# An antibody Fv against a fungal cupin domain

The target is a cupin type-1 domain-containing protein from the fungal family Orbiliaceae, and the sequence shown may be just one domain. The site consists mainly of beta strands and nearby loops.

Target sequence: MSLALITLAPCGILPAHIHPRAANYVLSTKGSTRTYFYEENGAKMIENILTPNTMTIFPQAVLHTMFNEGCTEATLVSALSSEDPGTLTFANSLFELPIDLVSTTFGGDISSFRSRVPNLASNAIAGTRDCLARCRK

Starting Fv: VH: EVQLQQSGAEVVRSGASVKLSCTASGFNALGYSIHWVKQRPEKGLEWIGAIVLLFGVIEYVPKFQGKATMTADTSSNTAYLQLSSLTSEDTAVYYCNAIPINFQIPANYWGQGTLVTVSA VL: DIVMTQSQKFMSTSVGDRVSITCKASQNVLNYVAWYQQKPGQSPKLMIYFASNRFTGVPDRFTGSGSGTDFTLTISNMQSEDLADYFCQQVHDAPLTFGAGTKLELK

Co-folded model of the target and the binder:
């Protein structure tokens, strides 16, 4: 079992990732956070809204992401069912594959896009243009 | 039968402390957040804070930090609210409110309330 | 703290009326607002969650609306059992603050 504190800035996004060796229990303690996950091919996307004192569970190795659509900081407590859960960040891992394979998968040349993918490394990133504009008001 | 049973009314002296209880039956409080709500006569509802038993997470409104202490005993399925250094401002009905931490469960349970009266 | 303001403390109404109770948040709370009903000597009861969703067992005549900062609870075809205090609560961010309440009274 391991515990982590997740802090998301206004409009912040925790990019899509998995924990290969752990289930992930996430409790919202401050602000509101939308969560999304996919279990496997053929399953529907699960969306959960975490207001303070509510939680969701991300099963082991499911692709999941989080979004603070609010204009204040959000805080969550993450409990992982392993002391060594691992983290695989989708975008970084995908674009480390041979570019021919990735381009073919998307149906076209995406080599110029690959260079724009930042190192996400489990870090929260700035939010969508619409959310940031709404929160500046 | 699902029920939150709160302890009986209290009359206490100014400056003393009191400990209120809220016992769940018909469900396991471990999967719930227990919220405490204050209601003074002719006043509205005032949120004191919440305890999430599964995570051991406790949050208070800033004005109640130092005044209120929330605890729980999972073996007895009971949550507690302790109020210290009582003043006349603490005279109120105190409710416990159990809300599932899984928002998909359609439940929202309230205790019957406990009147605390602070005498000079 | 997010302040929830119910500007009308009292509202006079009659059976059969359409009643609208308003609640204004001091900052954007998206649609994360709940409405509670409380009758004398009773605990509050959840009526509406996430601004517009009726809780289990709540009659269709109760309708919640609004987003951002302005929220409304509407009771169509008012019934005598609907005479109560009504409180809004934001659940967007702690502390989960309540409005001061609006009491429905008979004319």
């Amino acid at each position: 079992m391991s515990l982590a504190l997740i802090t998301l800035a206004p409009c912040g996004i925790l990019p899509a990732h998995i924990h290969p060796r752990a289930a992930n229990y996430v409790l919202s303690t401050k602000g509101s956070t939308r969560t999304y996950f996919y279990e496997e091919n053929g399953a529907k996307m699960i969306e959960n809204i975490l207001t303070p004192n509510t939680m969701t569970i991300f099963p082991q190795a499911v692709l999941h992401t989080m979004f603070n659509e609010g204009c204040t900081e959000a805080t969550l407590v993450s409990a992982l069912s392993s002391e060594d859960p691992g983290t695989l960040t989708f975008a970084n891992s995908l674009f480390e594959l041979p570019i021919d394979l990735v381009s073919t998968t998307f149906g076209g040349d995406i080599s110029s896009f690959r260079s724009r993918v930042p190192n996400l490394a489990s870090n929260a990133i700035a939010g969508t243009r619409d959310c940031l504009a709404r929160c500046r008001k | 039968e699902v029920q939150l049973q709160q302890s009986g009314a209290e009359v206490v002296r100014s400056g003393a402390s009191v400990k209120l209880s809220c016992t769940a039956s018909g469900f396991n409080a471990l999967g719930y957040s227990i919220h405490w709500v204050k209601q003074r006569p002719e006043k509205g509802l005032e949120w004191i804070g919440a305890i999430v038993l599964l995570f051991g997470v406790i949050e208070y409104v800033p004005k109640f930090q130092g005044k209120a202490t929330m605890t729980a005993d999972t073996s007895s399925n009971t949550a507690y609210l302790q109020l210290s250094s009582l003043t006349s401002e603490d005279t109120a009905v105190y409710y416990c409110n159990a809300i599932p931490i899984n928002f998909q469960i359609p439940a929202n349970y309230w205790g019957q309330g406990t009147l605390v009266t602070v005498s000079a | 703290d997010i302040v929830m303001t119910q500007s009308q403390k009292f509202m006079s109404t009659s059976v059969g009326d359409r009643v609208s109770i308003t609640c204004k948040a001091s900052q954007n709370v998206l649609n994360y607002v709940a409405w509670y009903q409380q009758k004398p000597g009773q605990s509050p009861k959840l009526m509406i969650y996430f601004a517009s969703n009726r809780f289990t067992g709540v009659p269709d005549r109760f309708t919640g609306s609004g987003s951002g900062t302005d929220f409304t609870l509407t009771i169509s075809n008012m019934q005598s059992e609907d005479l109560a205090d009504y409180f809004c609560q934001q659940v967007h961010d702690a502390p989960l603050t309540f409005g001061a309440g609006t009491k429905l009274e008979l004319k």

All structures and binding effects described here are computed, and none is measured. Numbering runs sequentially along each chain, without an antibody scheme, and binder residues carry VH or VL. Each candidate is built on and compared with the baseline, the best design so far.

## The light-chain loops and the neighbouring heavy-chain contacts

Candidate 1, VL H92Q, is predicted to be harmful. In CDR-L3, VL H92 hydrogen-bonds to target S32 through both backbone and side chain. Glutamine can also form hydrogen bonds, yet the complex has no reliable pose, which suggests that polarity alone is insufficient here.

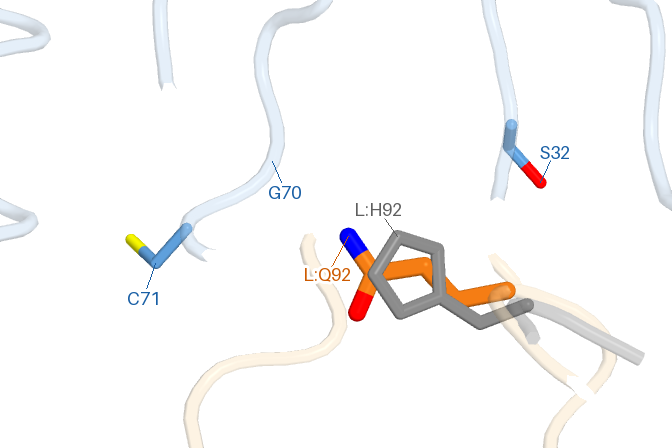
VL H92Q near target S32, G70 and C71, with the old side chain gray, the new one orange and target residues blue. Dashes in these pictures mark polar contacts in a single prediction; the text goes by what most predictions agree on, which may be fewer bonds.

With candidate 2, VH I101W + VL F50S, the modelled interaction gets weaker. VH I101 in CDR-H3 pairs its backbone with that of target M55 and rests against that residue, while VL F50 in CDR-L2 covers target I49 and T51. The new arrangement is uncertain. Tryptophan may crowd the backbone pairing and serine may sacrifice nonpolar contact, but their effects cannot be separated.

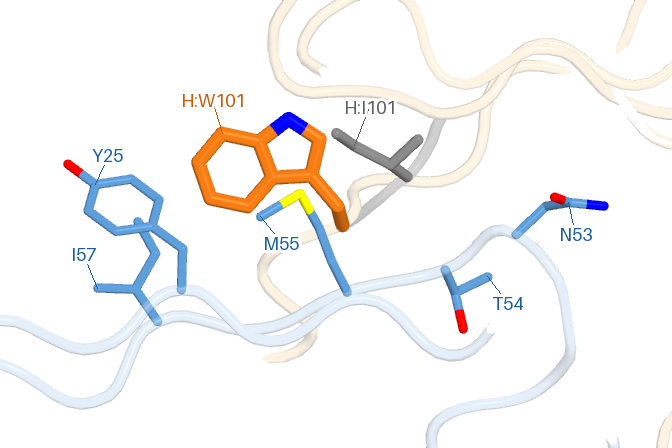
VH I101W among target Y25, N53, T54, M55 and I57.

Candidate 3 combines VH F103I + VL H92N, and the modelled interface deteriorates. In the baseline, VH F103 in CDR-H3 lies against target N48 and VL H92 bonds to target S32. Both substitutions replace a ring with a smaller side chain, and without a dependable structure either could be responsible.

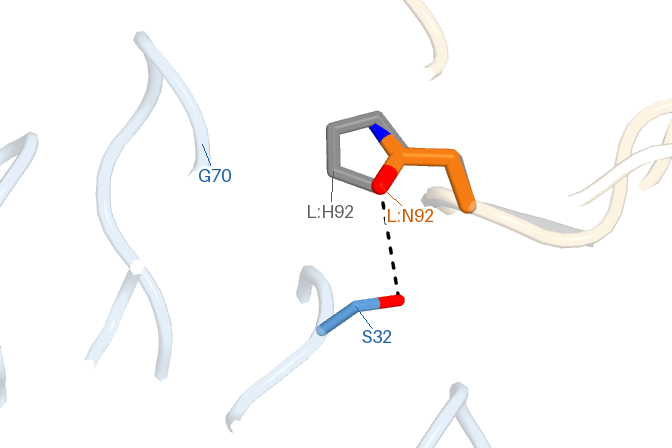
VL H92N beside target S32 and G70.

Candidate 4, VL Y32K, weakens the modelled interaction. This CDR-L1 tyrosine contacts target S32, I49 and T51 and hydrogen-bonds to target E69. Lysine could in principle pair with that glutamate, but no convincing placement emerges. A charge probably sits poorly against the nonpolar surface of target I49.

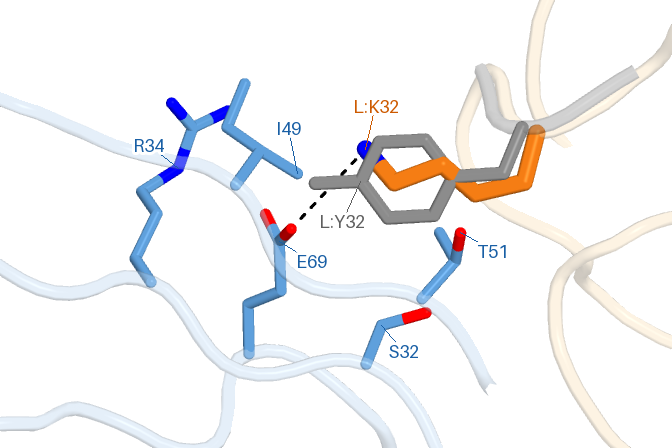
VL Y32K with target S32, R34, I49, T51 and E69.

In candidate 5, VH S33Y is predicted to be harmful. The small CDR-H1 serine only grazes target N53, so there is little contact to lose. The tyrosine variant cannot be positioned with confidence, perhaps because the ring needs more room than is available.

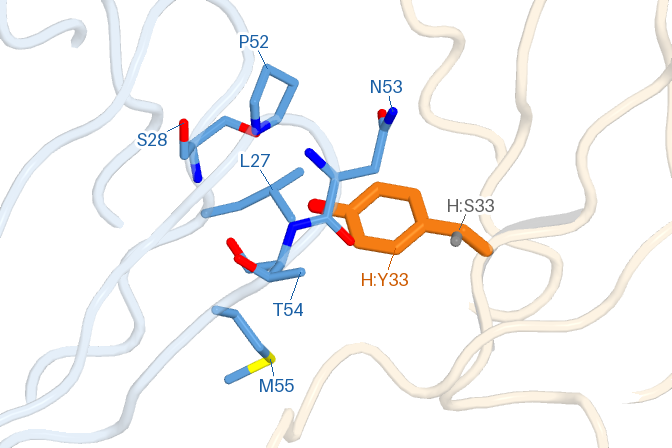
VH S33Y laid onto the earlier design's pose, near target L27, P52, N53 and M55.

The modelled interface deteriorates with candidate 6, VL H92F. Phenylalanine retains an aromatic ring but cannot reproduce histidine's side-chain hydrogen bond to target S32, and its own contacts are unresolved. A ring alone appears to be insufficient too.

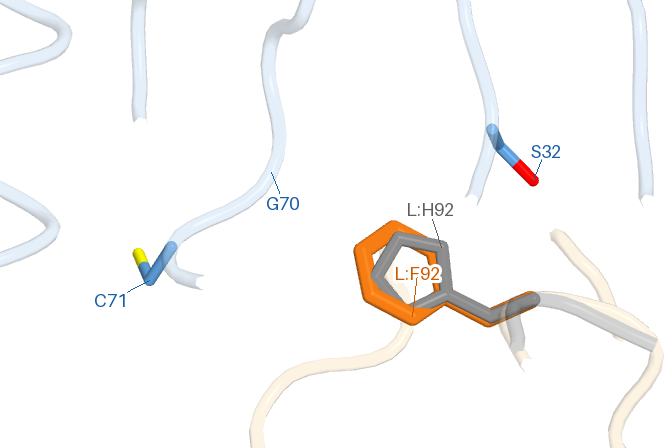
VL H92F next to target S32, G70 and C71.

Candidate 7 carries VH F103M + VL D93S, and the modelled interaction gets weaker. VL D93 in CDR-L3 forms a salt bridge with target K30, touches target G31 and hydrogen-bonds to its backbone. Serine removes the charge, while methionine replaces the ring lying on target N48. Losing the salt bridge is a plausible cause, although the pose is uncertain and neither substitution is tested alone.

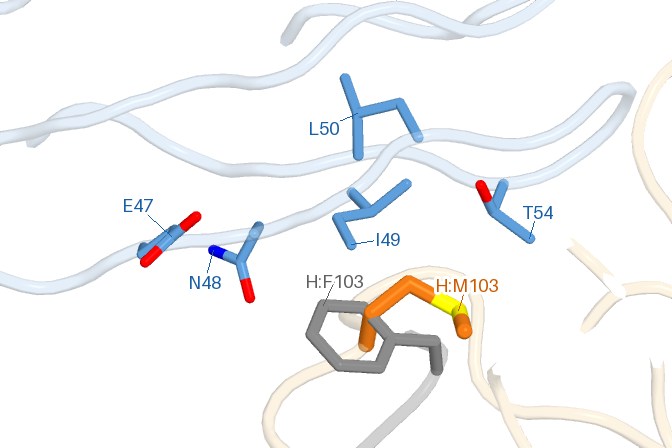
VH F103M near target E47, N48, I49, L50 and T54.

Candidate 8, VL L30K, is predicted to be harmful. The CDR-L1 leucine rests against target E69, so a positive charge might seem suitable, but the variant has no trustworthy pose. Lost packing or repulsion from nearby target R134 could outweigh any attraction.

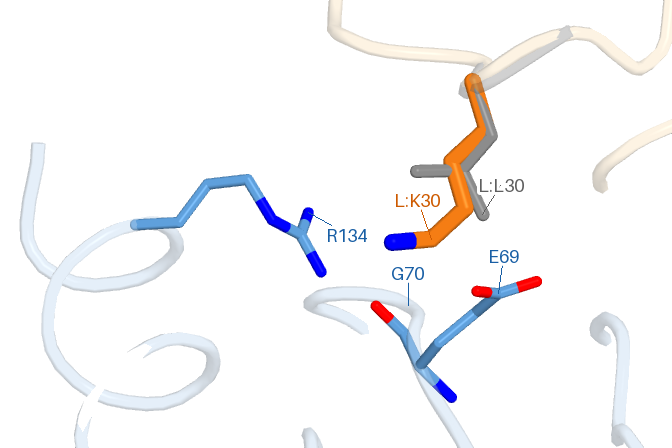
VL L30K laid onto the earlier design's pose, with target E69, G70 and R134.

Candidate 9, VL H92Y, is predicted to be harmless, with no clear gain, and is not carried forward. Tyrosine keeps the backbone hydrogen bonding to target S32, lies against target S32 and G70, and directs its side-chain hydrogen bond to target T72 instead. Histidine and tyrosine both combine a flat ring with a polar group, which may explain why they fit where glutamine and phenylalanine do not.

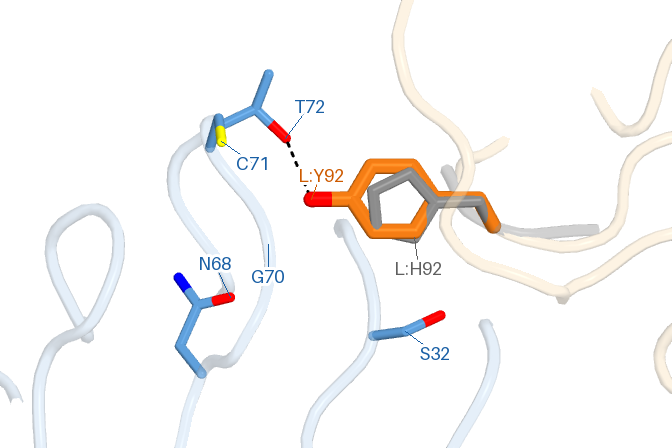
VL H92Y among target S32, N68, G70, C71 and T72.

With VL H92Q + VL L96F, candidate 10, the modelled interface deteriorates. VL L96 in CDR-L3 normally sits against target P52, but neither that contact nor the bonds to target S32 can be assessed in this poorly defined complex. The glutamine is already unfavourable alone, so the result shows only that phenylalanine does not rescue it.

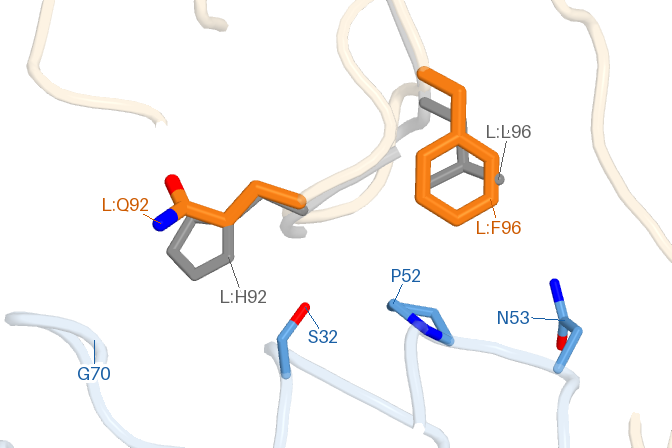
VL H92Q + VL L96F with target S32, P52, N53 and G70.

## The heavy-chain loops on the strands

Candidate 11, VH S33N, leaves the modelled interaction about as strong as before and is not retained. Where serine merely brushes target N53, asparagine hydrogen-bonds to its backbone. VH E59 also gains a hydrogen bond to target N53, VH L54 meets target M55, and VH F103 shifts from target N48 to T54. Asparagine seems to fit where tyrosine does not, but the contacts do not explain the lack of benefit.

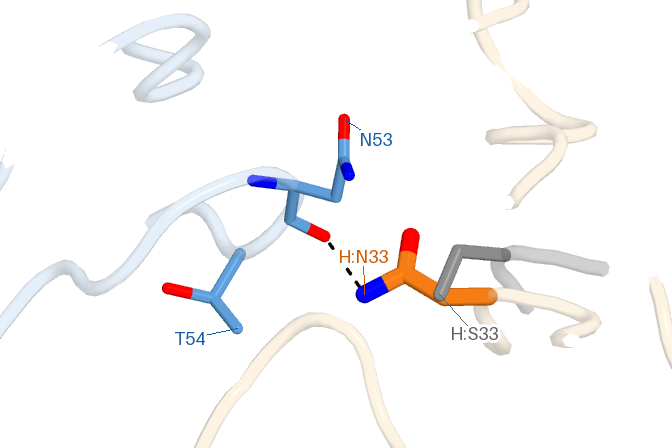
VH S33N beside target N53 and T54.

Candidate 12, VH A50K + VH N102K, is predicted to be harmful. VH A50 in CDR-H2 has only marginal contact with target N53, as does VH N102 in CDR-H3 with target M55. No reliable structure results. The long, charged side chains may lack room or an acidic partner, and the starting design remains the baseline.

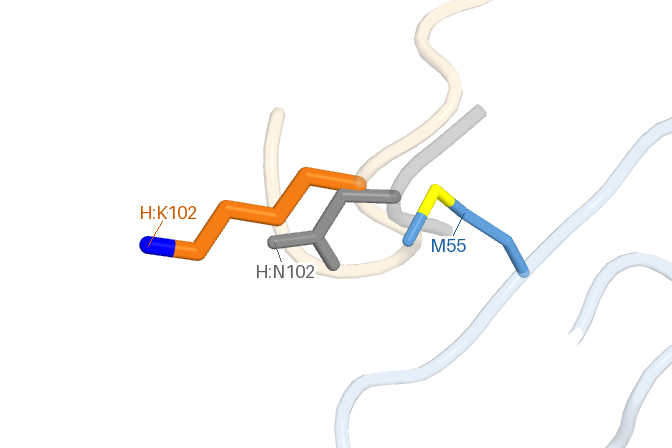
VH N102K laid onto the earlier design's pose, beside target M55.

With candidate 13, VH F103P, the modelled interaction gets much stronger, and this becomes the baseline. Phenylalanine contacts target N48, whereas proline also reaches target L50 and T54. Its compact ring may sit closer to the strands, and its restricted backbone may steady CDR-H3. Isoleucine and methionine lack that restraint, although they appear here only alongside other substitutions.

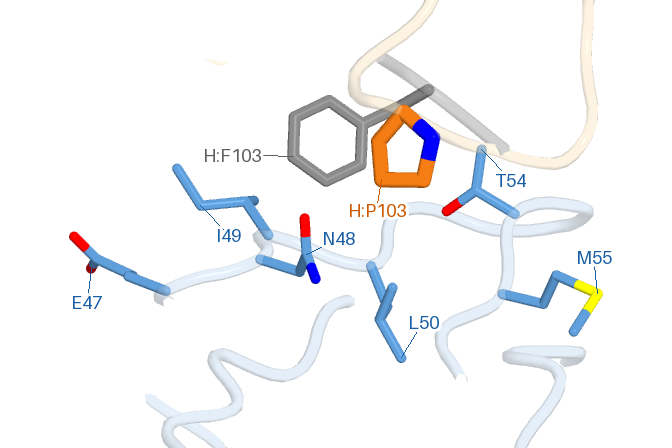
VH F103P with target E47, N48, I49, L50, T54 and M55.

Candidate 14 introduces VH S33N + VH F55V, and the modelled interface deteriorates sharply. In the current baseline, VH F55 in CDR-H2 spans a hydrophobic patch made of target Y25, L27, M55 and V77. Valine is probably too short to cover it, and the variant has no dependable pose. Since VH S33N is neutral alone, suspicion falls on VH F55V, though that earlier comparison lacks the proline.

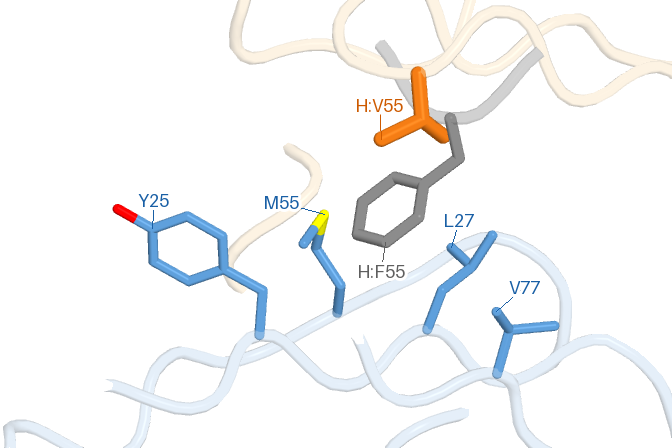
VH F55V facing target Y25, L27, M55 and V77.

## CDR-L3 beside target K30 and P52

Candidate 15, VL A94T, is predicted to be helpful and joins VH F103P in the baseline. Alanine scarcely reaches target P52, while threonine settles against it. The larger side chain may fill a small gap, and it also brings a hydroxyl near target K30.

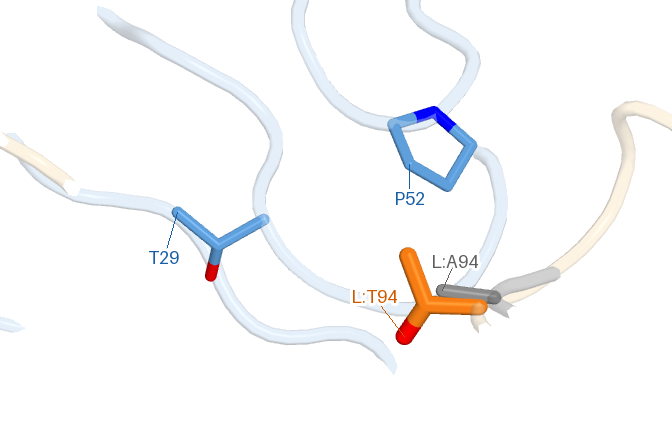
VL A94T near target T29 and P52.

In candidate 16, VL T94S leaves the modelled interface about equally favourable, so threonine stays. Serine lacks the methyl group and loses the packing against target P52, but a backbone hydrogen bond links it to target K30. One contact may compensate for the other, making either small hydroxyl-bearing residue acceptable.

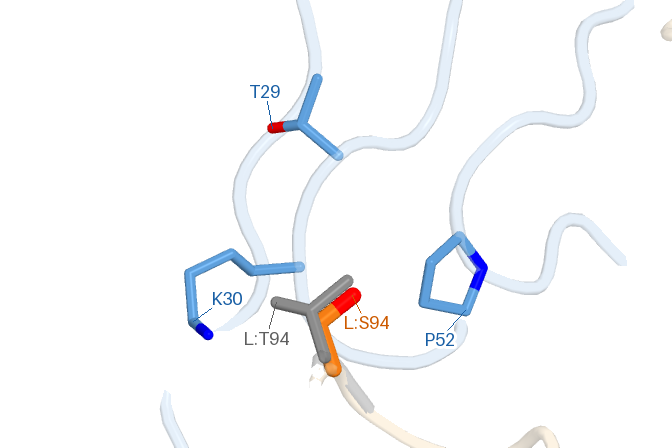
VL T94S with target T29, K30 and P52.

## CDR-H3 and CDR-L1 across the strands

Candidate 17, VH I101L + VL Y32L, strengthens the modelled interaction and becomes the baseline. VH L101 preserves the backbone pairing and packing with target M55. VL L32 still covers target I49 and T51, but gives up the contact with target S32 and the hydrogen bond to target E69. Elsewhere, VH P103 loses target T54 and VL F50 loses target T51.

These losses do not explain the improvement, and neither substitution can take the credit alone. Together with the lysine result, however, they suggest that nonpolar coverage matters more at VL position 32 than the tyrosine hydroxyl does.

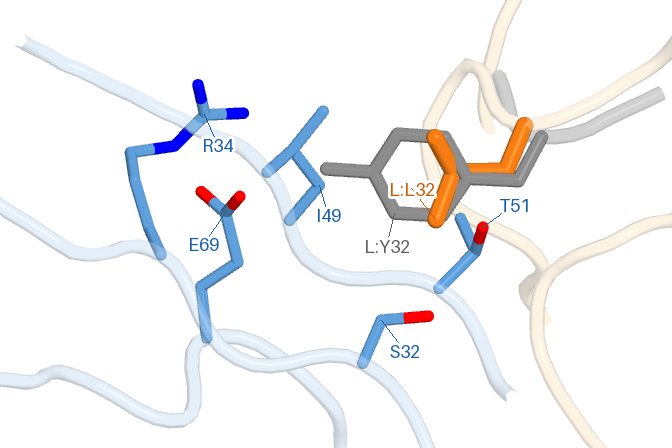
VL Y32L among target S32, R34, I49, T51 and E69.

## The whole interface

The best design overall is candidate 17, which carries VH I101L + VH F103P + VL Y32L + VL A94T. Its modelled interaction is much stronger than that of the start, and its interface is predicted with confidence.

Final Fv: VH: EVQLQQSGAEVVRSGASVKLSCTASGFNALGYSIHWVKQRPEKGLEWIGAIVLLFGVIEYVPKFQGKATMTADTSSNTAYLQLSSLTSEDTAVYYCNAIPLNPQIPANYWGQGTLVTVSA VL: DIVMTQSQKFMSTSVGDRVSITCKASQNVLNLVAWYQQKPGQSPKLMIYFASNRFTGVPDRFTGSGSGTDFTLTISNMQSEDLADYFCQQVHDTPLTFGAGTKLELK

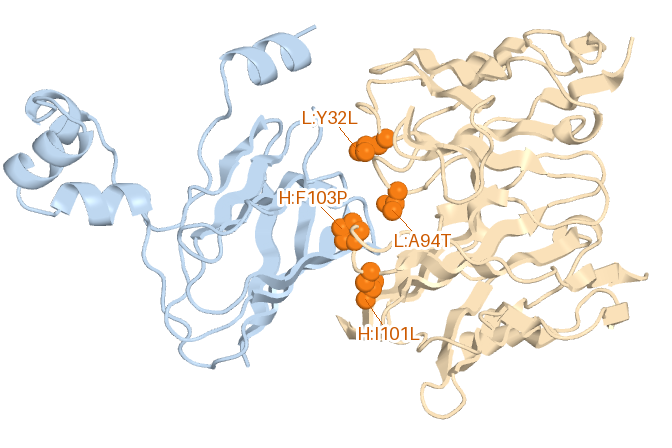
The final complex, with the target pale blue, the binder pale orange and side chains that differ from the start as orange spheres.

On the heavy chain, the predictions favour hydrophobic coverage of the target's strands. Aromatic VH F55 spans target Y25, L27, M55 and V77, flanked by VH V52, L54 and V57. In CDR-H3, they favour an aliphatic residue at VH 101, paired by its backbone with target M55, and proline at VH 103 against target N48 and L50, the clearest single gain. Polar VH Q104 adds hydrogen bonds to target E47 and N48.

On the light chain, the favoured design places nonpolar VL L32 and F50 over target I49, VL L30 against target E69 and VL L96 against target P52. CDR-L3 also supplies polar contacts: histidine or tyrosine at VL 92 by target S32, aspartate at VL 93 opposite target K30, and threonine or serine at VL 94.

The predictions argue against lysine at VL 30 or 32, tyrosine at VH 33, and glutamine or phenylalanine at VL 92. With less certainty, because the evidence comes from paired substitutions, they also discourage shrinking VH F55 or VL F50, neutralising VL D93, placing tryptophan at VH 101, and adding lysines at VH 50 and 102.